Researcher: What kind of surface does this minibinder cover?

Modeller: A largely hydrophobic patch of loops and helices, with some charged side chains, on an esterase/lipase family protein from Roseofilum. All structures and binding outcomes here are computed, and none is measured.

Researcher: The target sequence is: MSESRNPVVLIHGIFRKAYVFNRMVKYLKERGWDVHRFDVVPNTSVVGLDRLAQQIKTYVDQNFAPDQPIDLIGLSMGGLVSRYYVQRLGGLEKIQRFITIASPHHGTYMAYLLPFIGTVQMRPGSDFLADLNQDVWQLEKVKFSSLWTPYDFVIVPAQSSEMPVGTNVKLCVFPHAMMVRSMSTLVTVEKALMDEL

The starting binder, 81 residues long, is: MLSPPEILLRLFLSDPKFRRLRLKFARIYYKYLVEEQGMSPEEAYAKADKAFPGLGDYDFDDEDFDDDFDEEDEEQLDLFF

Is the E74T variant a stronger or weaker binder than this working design?

Modeller: Neither, it is predicted to be about on par. Binder Glu74, in helix 4, lies against target Tyr19 and hydrogen-bonds to it. Threonine keeps no lasting contact, so that bond seems dispensable. The mutation is not kept.

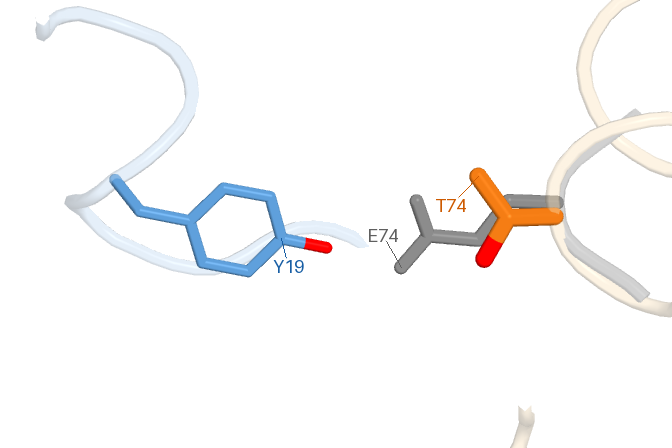
E74T beside target Tyr19, with the old side chain gray, the new one orange and target residues blue. Here and below, any dashes link polar atoms that lie close in one sampled model; a bond that most other predictions lack is treated as absent in the text.

Researcher: Claim: L9F/F25R/E36D binds better than the working design. Agree or disagree?

Modeller: Disagree; it is predicted to bind far worse. Originally, binder Leu9 in helix 1 touches target Leu113. In helix 2, Phe25 meets target Phe15 and Leu114, while Glu36 grazes target Arg51. The variant cannot be placed reliably and is dropped. Arginine among hydrophobic residues is suspect, but this round cannot separate the mutations.

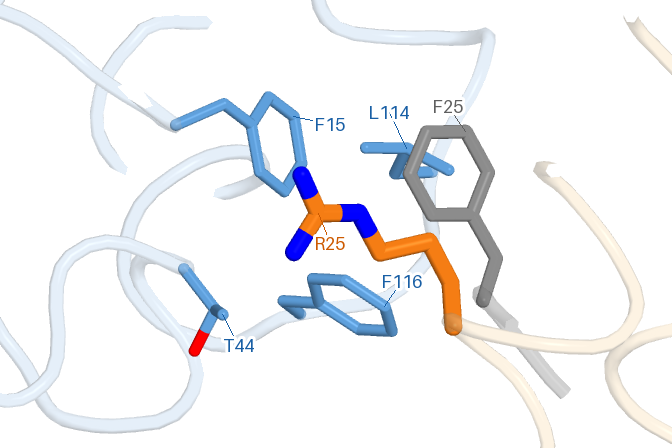
F25R laid onto the earlier pose, with target Phe15, Thr44, Leu114 and Phe116.

Researcher: Does I28V do anything to binding at all?

Modeller: Not really, the prediction is neutral. Binder Ile28, in helix 2, rests on target Thr44 and Phe116. The smaller valine keeps both and adds target Val46, while binder Glu36 forms a salt bridge with target Arg51. These additions bring no clear benefit, so isoleucine stays.

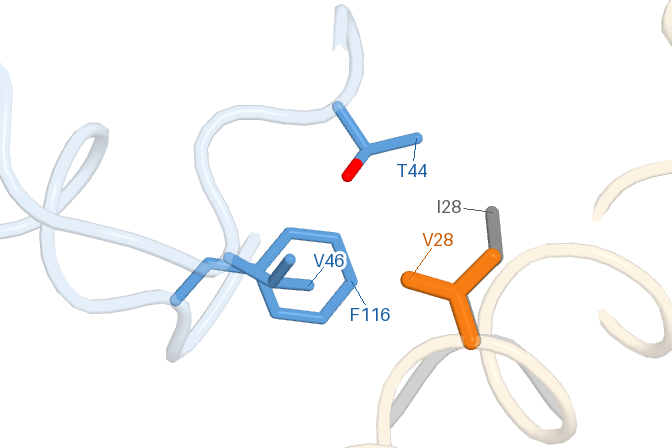
I28V with target Thr44, Val46 and Phe116.

Researcher: I would appreciate your view: does L77Y make the binder stick better?

Modeller: No, it makes predicted binding worse. Binder Leu77, in helix 4, sits against target Phe15. Tyrosine keeps that contact, hydrogen-bonds to the same residue's backbone and reaches target Arg16. Binder Phe12 also meets target Leu113. The added contacts don't explain the loss, though the ring may be too bulky here. Leucine stays.

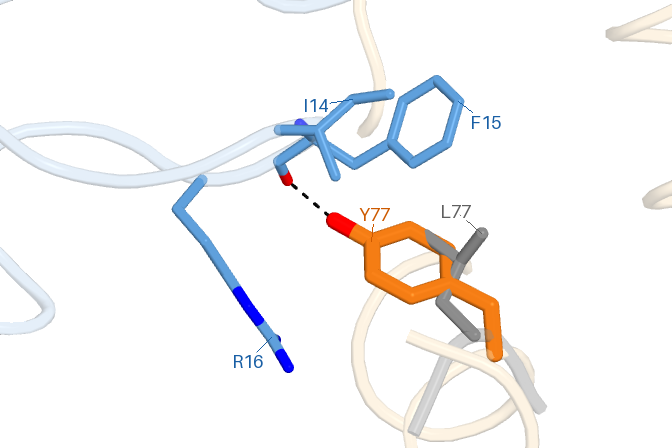
L77Y with target Ile14, Phe15 and Arg16.

Researcher: Is A51F/L77D/D78E stronger or weaker than the working design?

Modeller: Far weaker, as modelled, with no dependable pose. Binder Ala51, in helix 3, has no stable contact to lose. Leu77 covers target Phe15, however, and neighbouring Asp78 pairs with target Arg16 and touches target Ala177. A carboxylate at 77 would plausibly suit an aromatic partner poorly, but no single mutation can be blamed. None is kept.

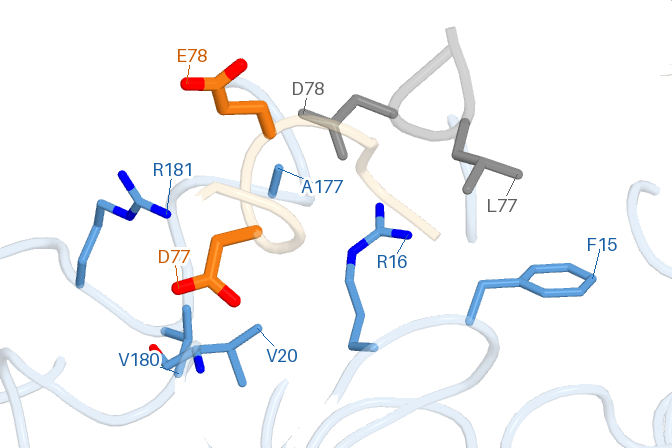
L77D/D78E laid onto the earlier pose, with target residues including Phe15, Arg16 and Ala177.

Researcher: Claim: F81K makes a better binder. Agree or disagree?

Modeller: Disagree; computed binding is far worse. Binder Phe81, the terminal residue, nestles among target Ile14, Phe15, Leu113 and Leu114. With lysine, no trustworthy pose emerges. The likely cost is losing the ring's packing and offering a charge to a greasy site. Phenylalanine stays.

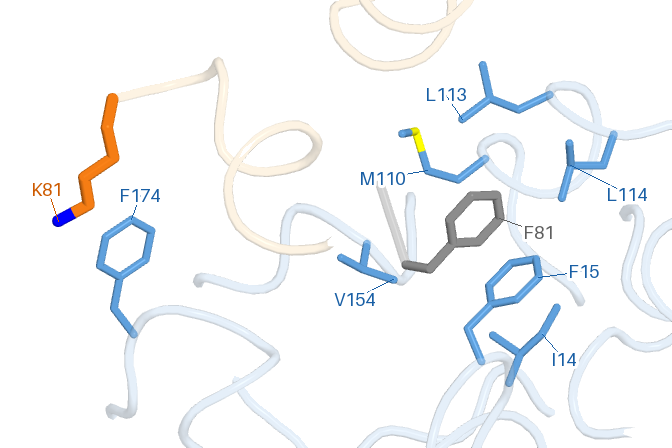
F81K laid onto the earlier pose, with target residues including Ile14, Phe15, Leu113 and Leu114.

Researcher: Does E35R affect binding at all?

Modeller: Not really, it is predicted to be neutral. Neither glutamate nor arginine at this position in binder helix 2 holds a target contact, which probably explains why reversing the charge matters so little. The working design is unchanged.

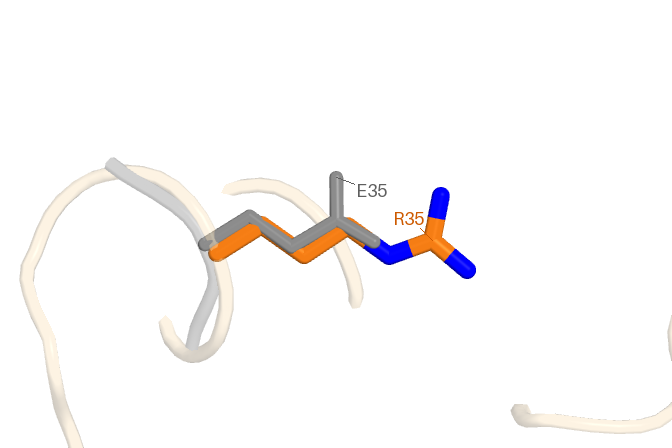
E35R, with no target residue close enough to draw.

Researcher: Would F52V help the binder stick?

Modeller: No, predicted binding stays roughly where it is. Binder Phe52, in a loop, leans on target Leu114 and Pro115, and the shorter valine loses both. Apparently some hydrophobic contacts can be spared. The mutation is not carried forward.

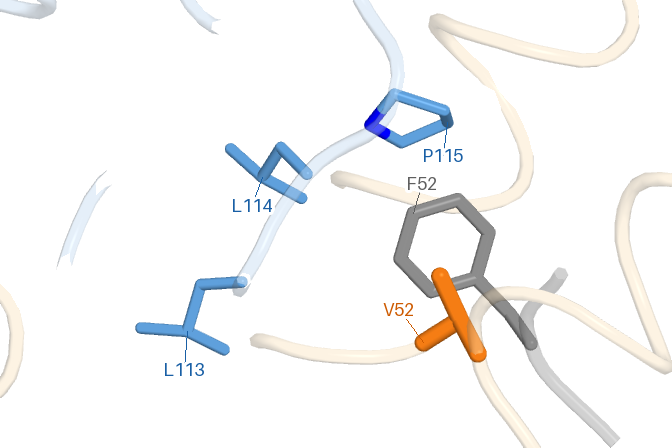
F52V with target Leu113, Leu114 and Pro115.

Researcher: Is the K31R variant stronger or weaker?

Modeller: Neither, it is modelled as about equal. The swap preserves a positive charge in binder helix 2, and neither side chain engages the target consistently. Binder Pro5 picks up target Val156 without evident benefit. Lysine stays.

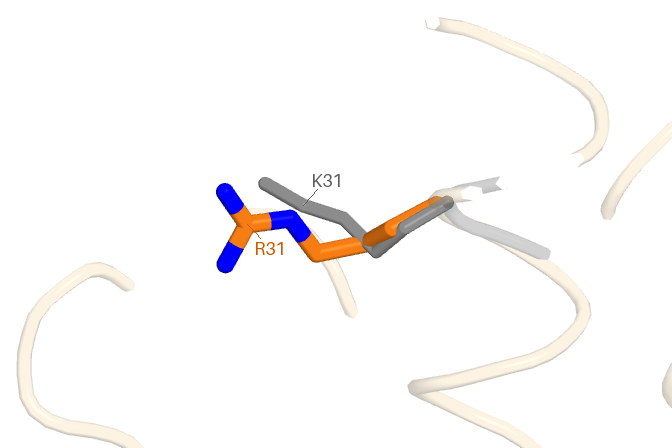
K31R, with no target residue within drawing range.

Researcher: Claim: P5V binds better than the working design. Agree or disagree?

Modeller: Agree, it is predicted to bind better. In binder helix 1, valine touches target Tyr109 just as proline does. The gains lie elsewhere: binder Phe12 meets target Leu113, and binder Glu36 forms a salt bridge with target Arg51. Each also appears in an earlier variant without improvement, so they are an incomplete explanation. Removing proline's backbone constraint may let the helix settle differently. P5V joins the working design.

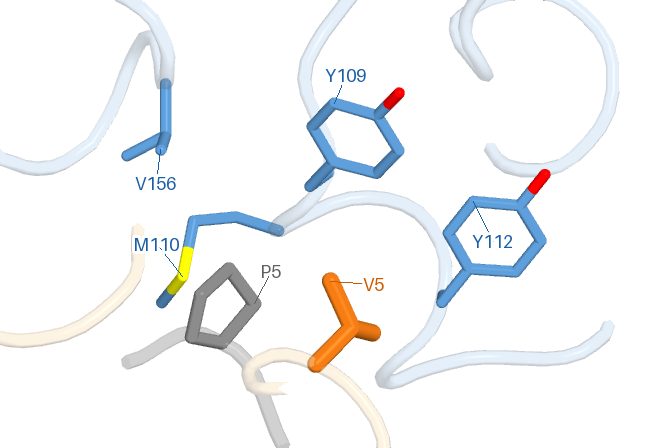
P5V with target Tyr109, Met110, Tyr112 and Val156.

Researcher: Does L77F do anything to binding?

Modeller: Yes, it greatly weakens predicted binding. Phenylalanine retains binder Leu77's contact with target Phe15 and adds target Arg16, so contacts alone don't account for it. Since tyrosine also loses here, I infer that the site prefers leucine's smaller, branched shape to a ring. Leucine stays.

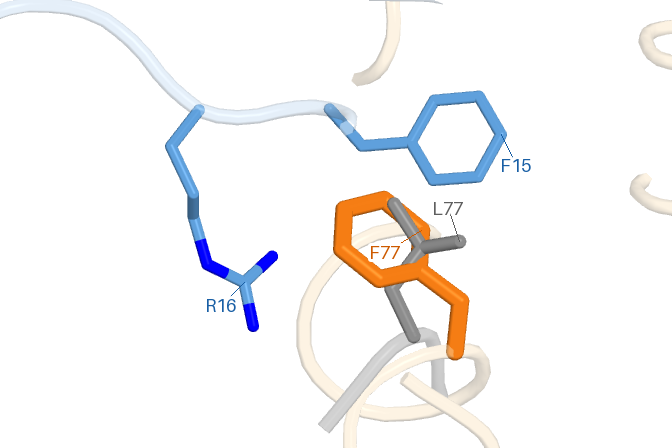
L77F with target Phe15 and Arg16.

Researcher: In your view, does F80G make the binder stick better?

Modeller: No, modelled binding becomes far worse. Binder Phe80, in helix 4, covers target Met110 and Leu113, whereas glycine only brushes target Met110 and Phe153. Binder Phe81 also loses target Ile14, Phe15 and Leu114, although binder Glu74 gains target Arg16. Glycine removes the ring and may loosen the helix end that positions its neighbour. It is dropped.

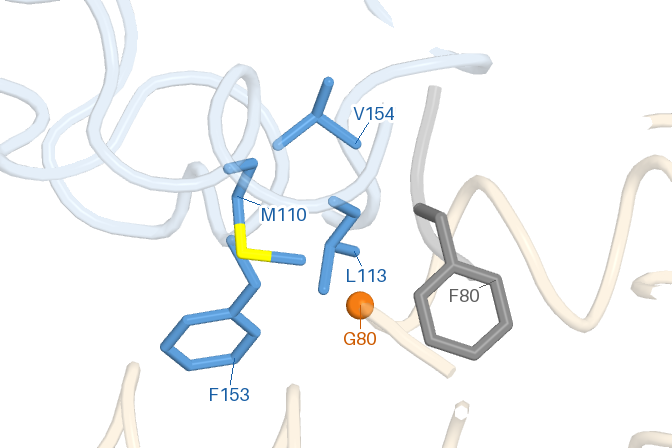
F80G with target Met110, Leu113, Phe153 and Val154.

Researcher: Is F25L stronger or weaker than the working design?

Modeller: Neither, the prediction puts it about level. Leucine keeps binder Phe25's contact with target Phe15 and trades target Leu114 for Phe116, while binder Phe81 loses target Ile14. A sizeable aliphatic side chain seems an adequate substitute for this ring, but phenylalanine remains in place.

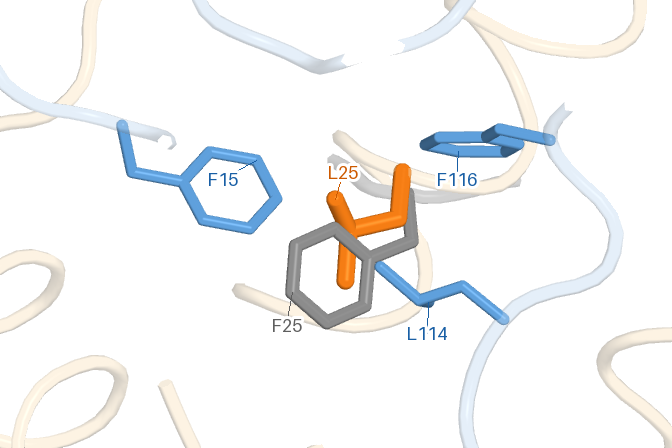
F25L with target Phe15, Leu114 and Phe116.

Researcher: Claim: the L13F variant is a better binder. Agree or disagree?

Modeller: Agree, computed binding improves. Binder Leu13, in helix 1, has no persistent target contact, but phenylalanine reaches target Leu113, which binder Phe12 gives up. Binder Glu6 also gains target Tyr112, and binder Leu9 gains target Met110. The larger ring may seat the helix better along this hydrophobic stretch. The working design now carries P5V/L13F.

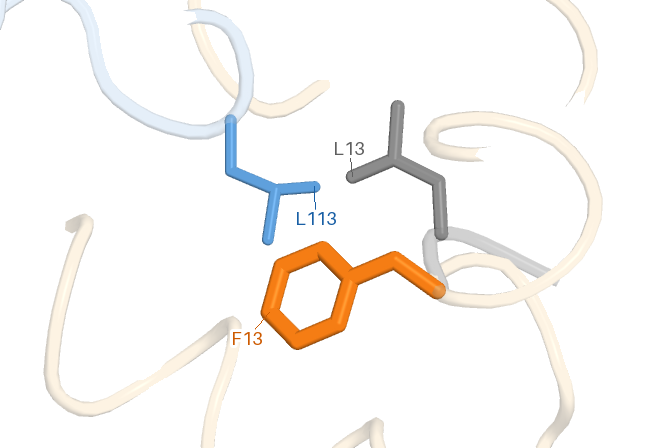
L13F with target Leu113.

Researcher: Does E6D change binding at all?

Modeller: Not really, it is neutral in the prediction. Shortening binder Glu6 in helix 1 loses target Tyr112. Meanwhile binder Val5 gains target Met110 and Val156, and binder Phe12 regains target Leu113, perhaps compensating. Glutamate stays.

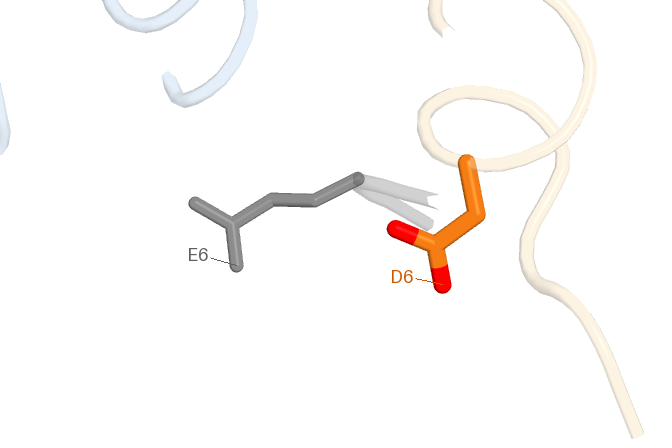
E6D, with the old binder laid onto the new pose and no target residue near enough to draw.

Researcher: Does F25R alone make the binder stick better?

Modeller: No, predicted binding is far worse. Binder Phe25 lies against target Phe15 and Leu114, and the arginine variant has no reliable placement. Given that leucine is tolerated, the trouble is probably burying a charge. This mutation could also suffice to explain the L9F/F25R/E36D result, though that doesn't clear its companions. It is discarded.

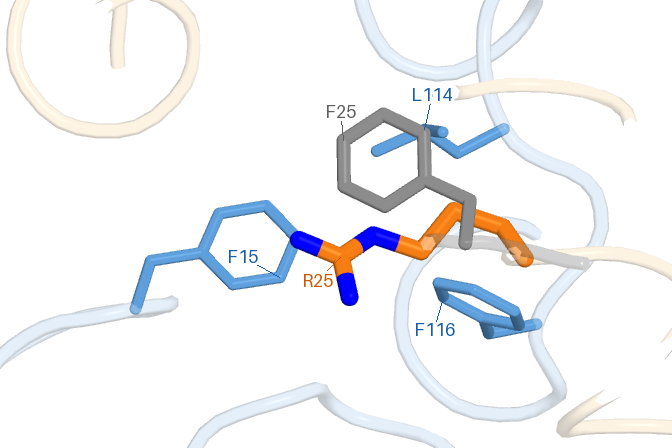
F25R with target Phe15, Leu114 and Phe116.

Researcher: Is F25V/F80L/F81M a stronger or weaker binder?

Modeller: Far weaker, by prediction, and the pose shifts. Binder residue 25 exchanges target Phe15 and Leu114 for Phe116. Residue 80 lets go of target Met110 and Leu113, and residue 81 leaves its hydrophobic cluster for target Val154. The contacts gained with L13F disappear too, while others form, including binder Glu74 with target Tyr19. Hydrophobicity alone seems insufficient when these side chains all shrink, though their separate effects are unresolved. None is kept.

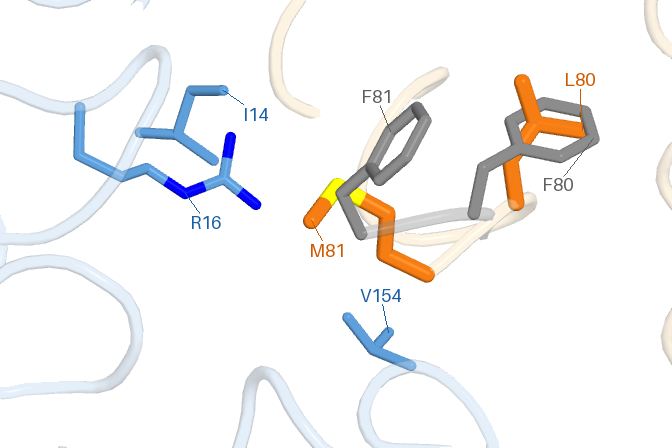
F80L/F81M, with the old binder laid onto the new pose, beside target Ile14, Arg16 and Val154.

Researcher: Claim: L2Q/D49N/E74Q binds better than the working design. Agree or disagree?

Modeller: Agree, it is expected to bind better. Binder positions 2, in a loop, and 49, in helix 3, have no regular target contact before or after. At 74, glutamine gives up the hydrogen bond to target Tyr19 and only skims target Phe15 and Arg16. These contacts don't explain the gain. Removing negative charge from an acidic binder might help, but no mutation earns individual credit. All are kept.

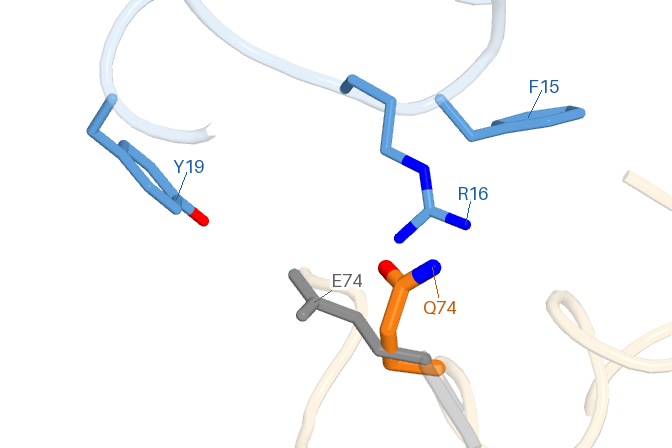
E74Q with target Phe15, Arg16 and Tyr19.

Researcher: Which design comes out best overall?

Modeller: The one carrying L2Q/P5V/L13F/D49N/E74Q. It is predicted to bind far better than the start, with a confidently modelled interface. Its sequence is: MQSPVEILLRLFFSDPKFRRLRLKFARIYYKYLVEEQGMSPEEAYAKANKAFPGLGDYDFDDEDFDDDFDEEDQEQLDLFF

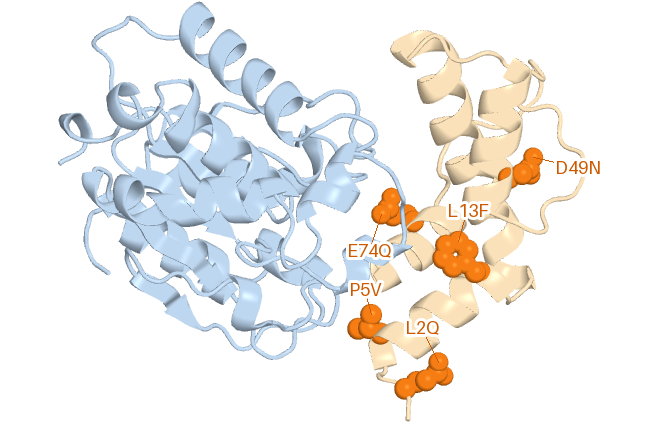
The whole final complex, with the target pale blue, the binder pale orange and side chains that differ from the start as orange spheres.

Researcher: What does this target want from a binder?

Modeller: The predictions favor well-fitted hydrophobic side chains over target Ile14, Phe15, Met110 and the stretch from Leu113 to Phe116. On the binder, that means phenylalanine at 80 and 81, leucine at 77, and phenylalanine or leucine at 25. In helix 1 they favor valine at 5 and phenylalanine at 13, although in the final complex it is binder Leu9 and Phe12 from that helix that touch target Leu113.

Binder Ile28, Tyr29 and Tyr32 extend the packing, with valine also tolerated at 28. Binder Glu36 and Asp78 form salt bridges with target Arg51 and Arg16 respectively, though no round isolates their worth. The ring at binder position 52 and the hydrogen bond from 74 appear optional.

The predictions argue against arginine at binder position 25, lysine at 81, glycine at 80, aromatic rings at 77, and shrinking 25, 80 and 81 together. They favor preserving the fit of that hydrophobic core over simply adding contacts.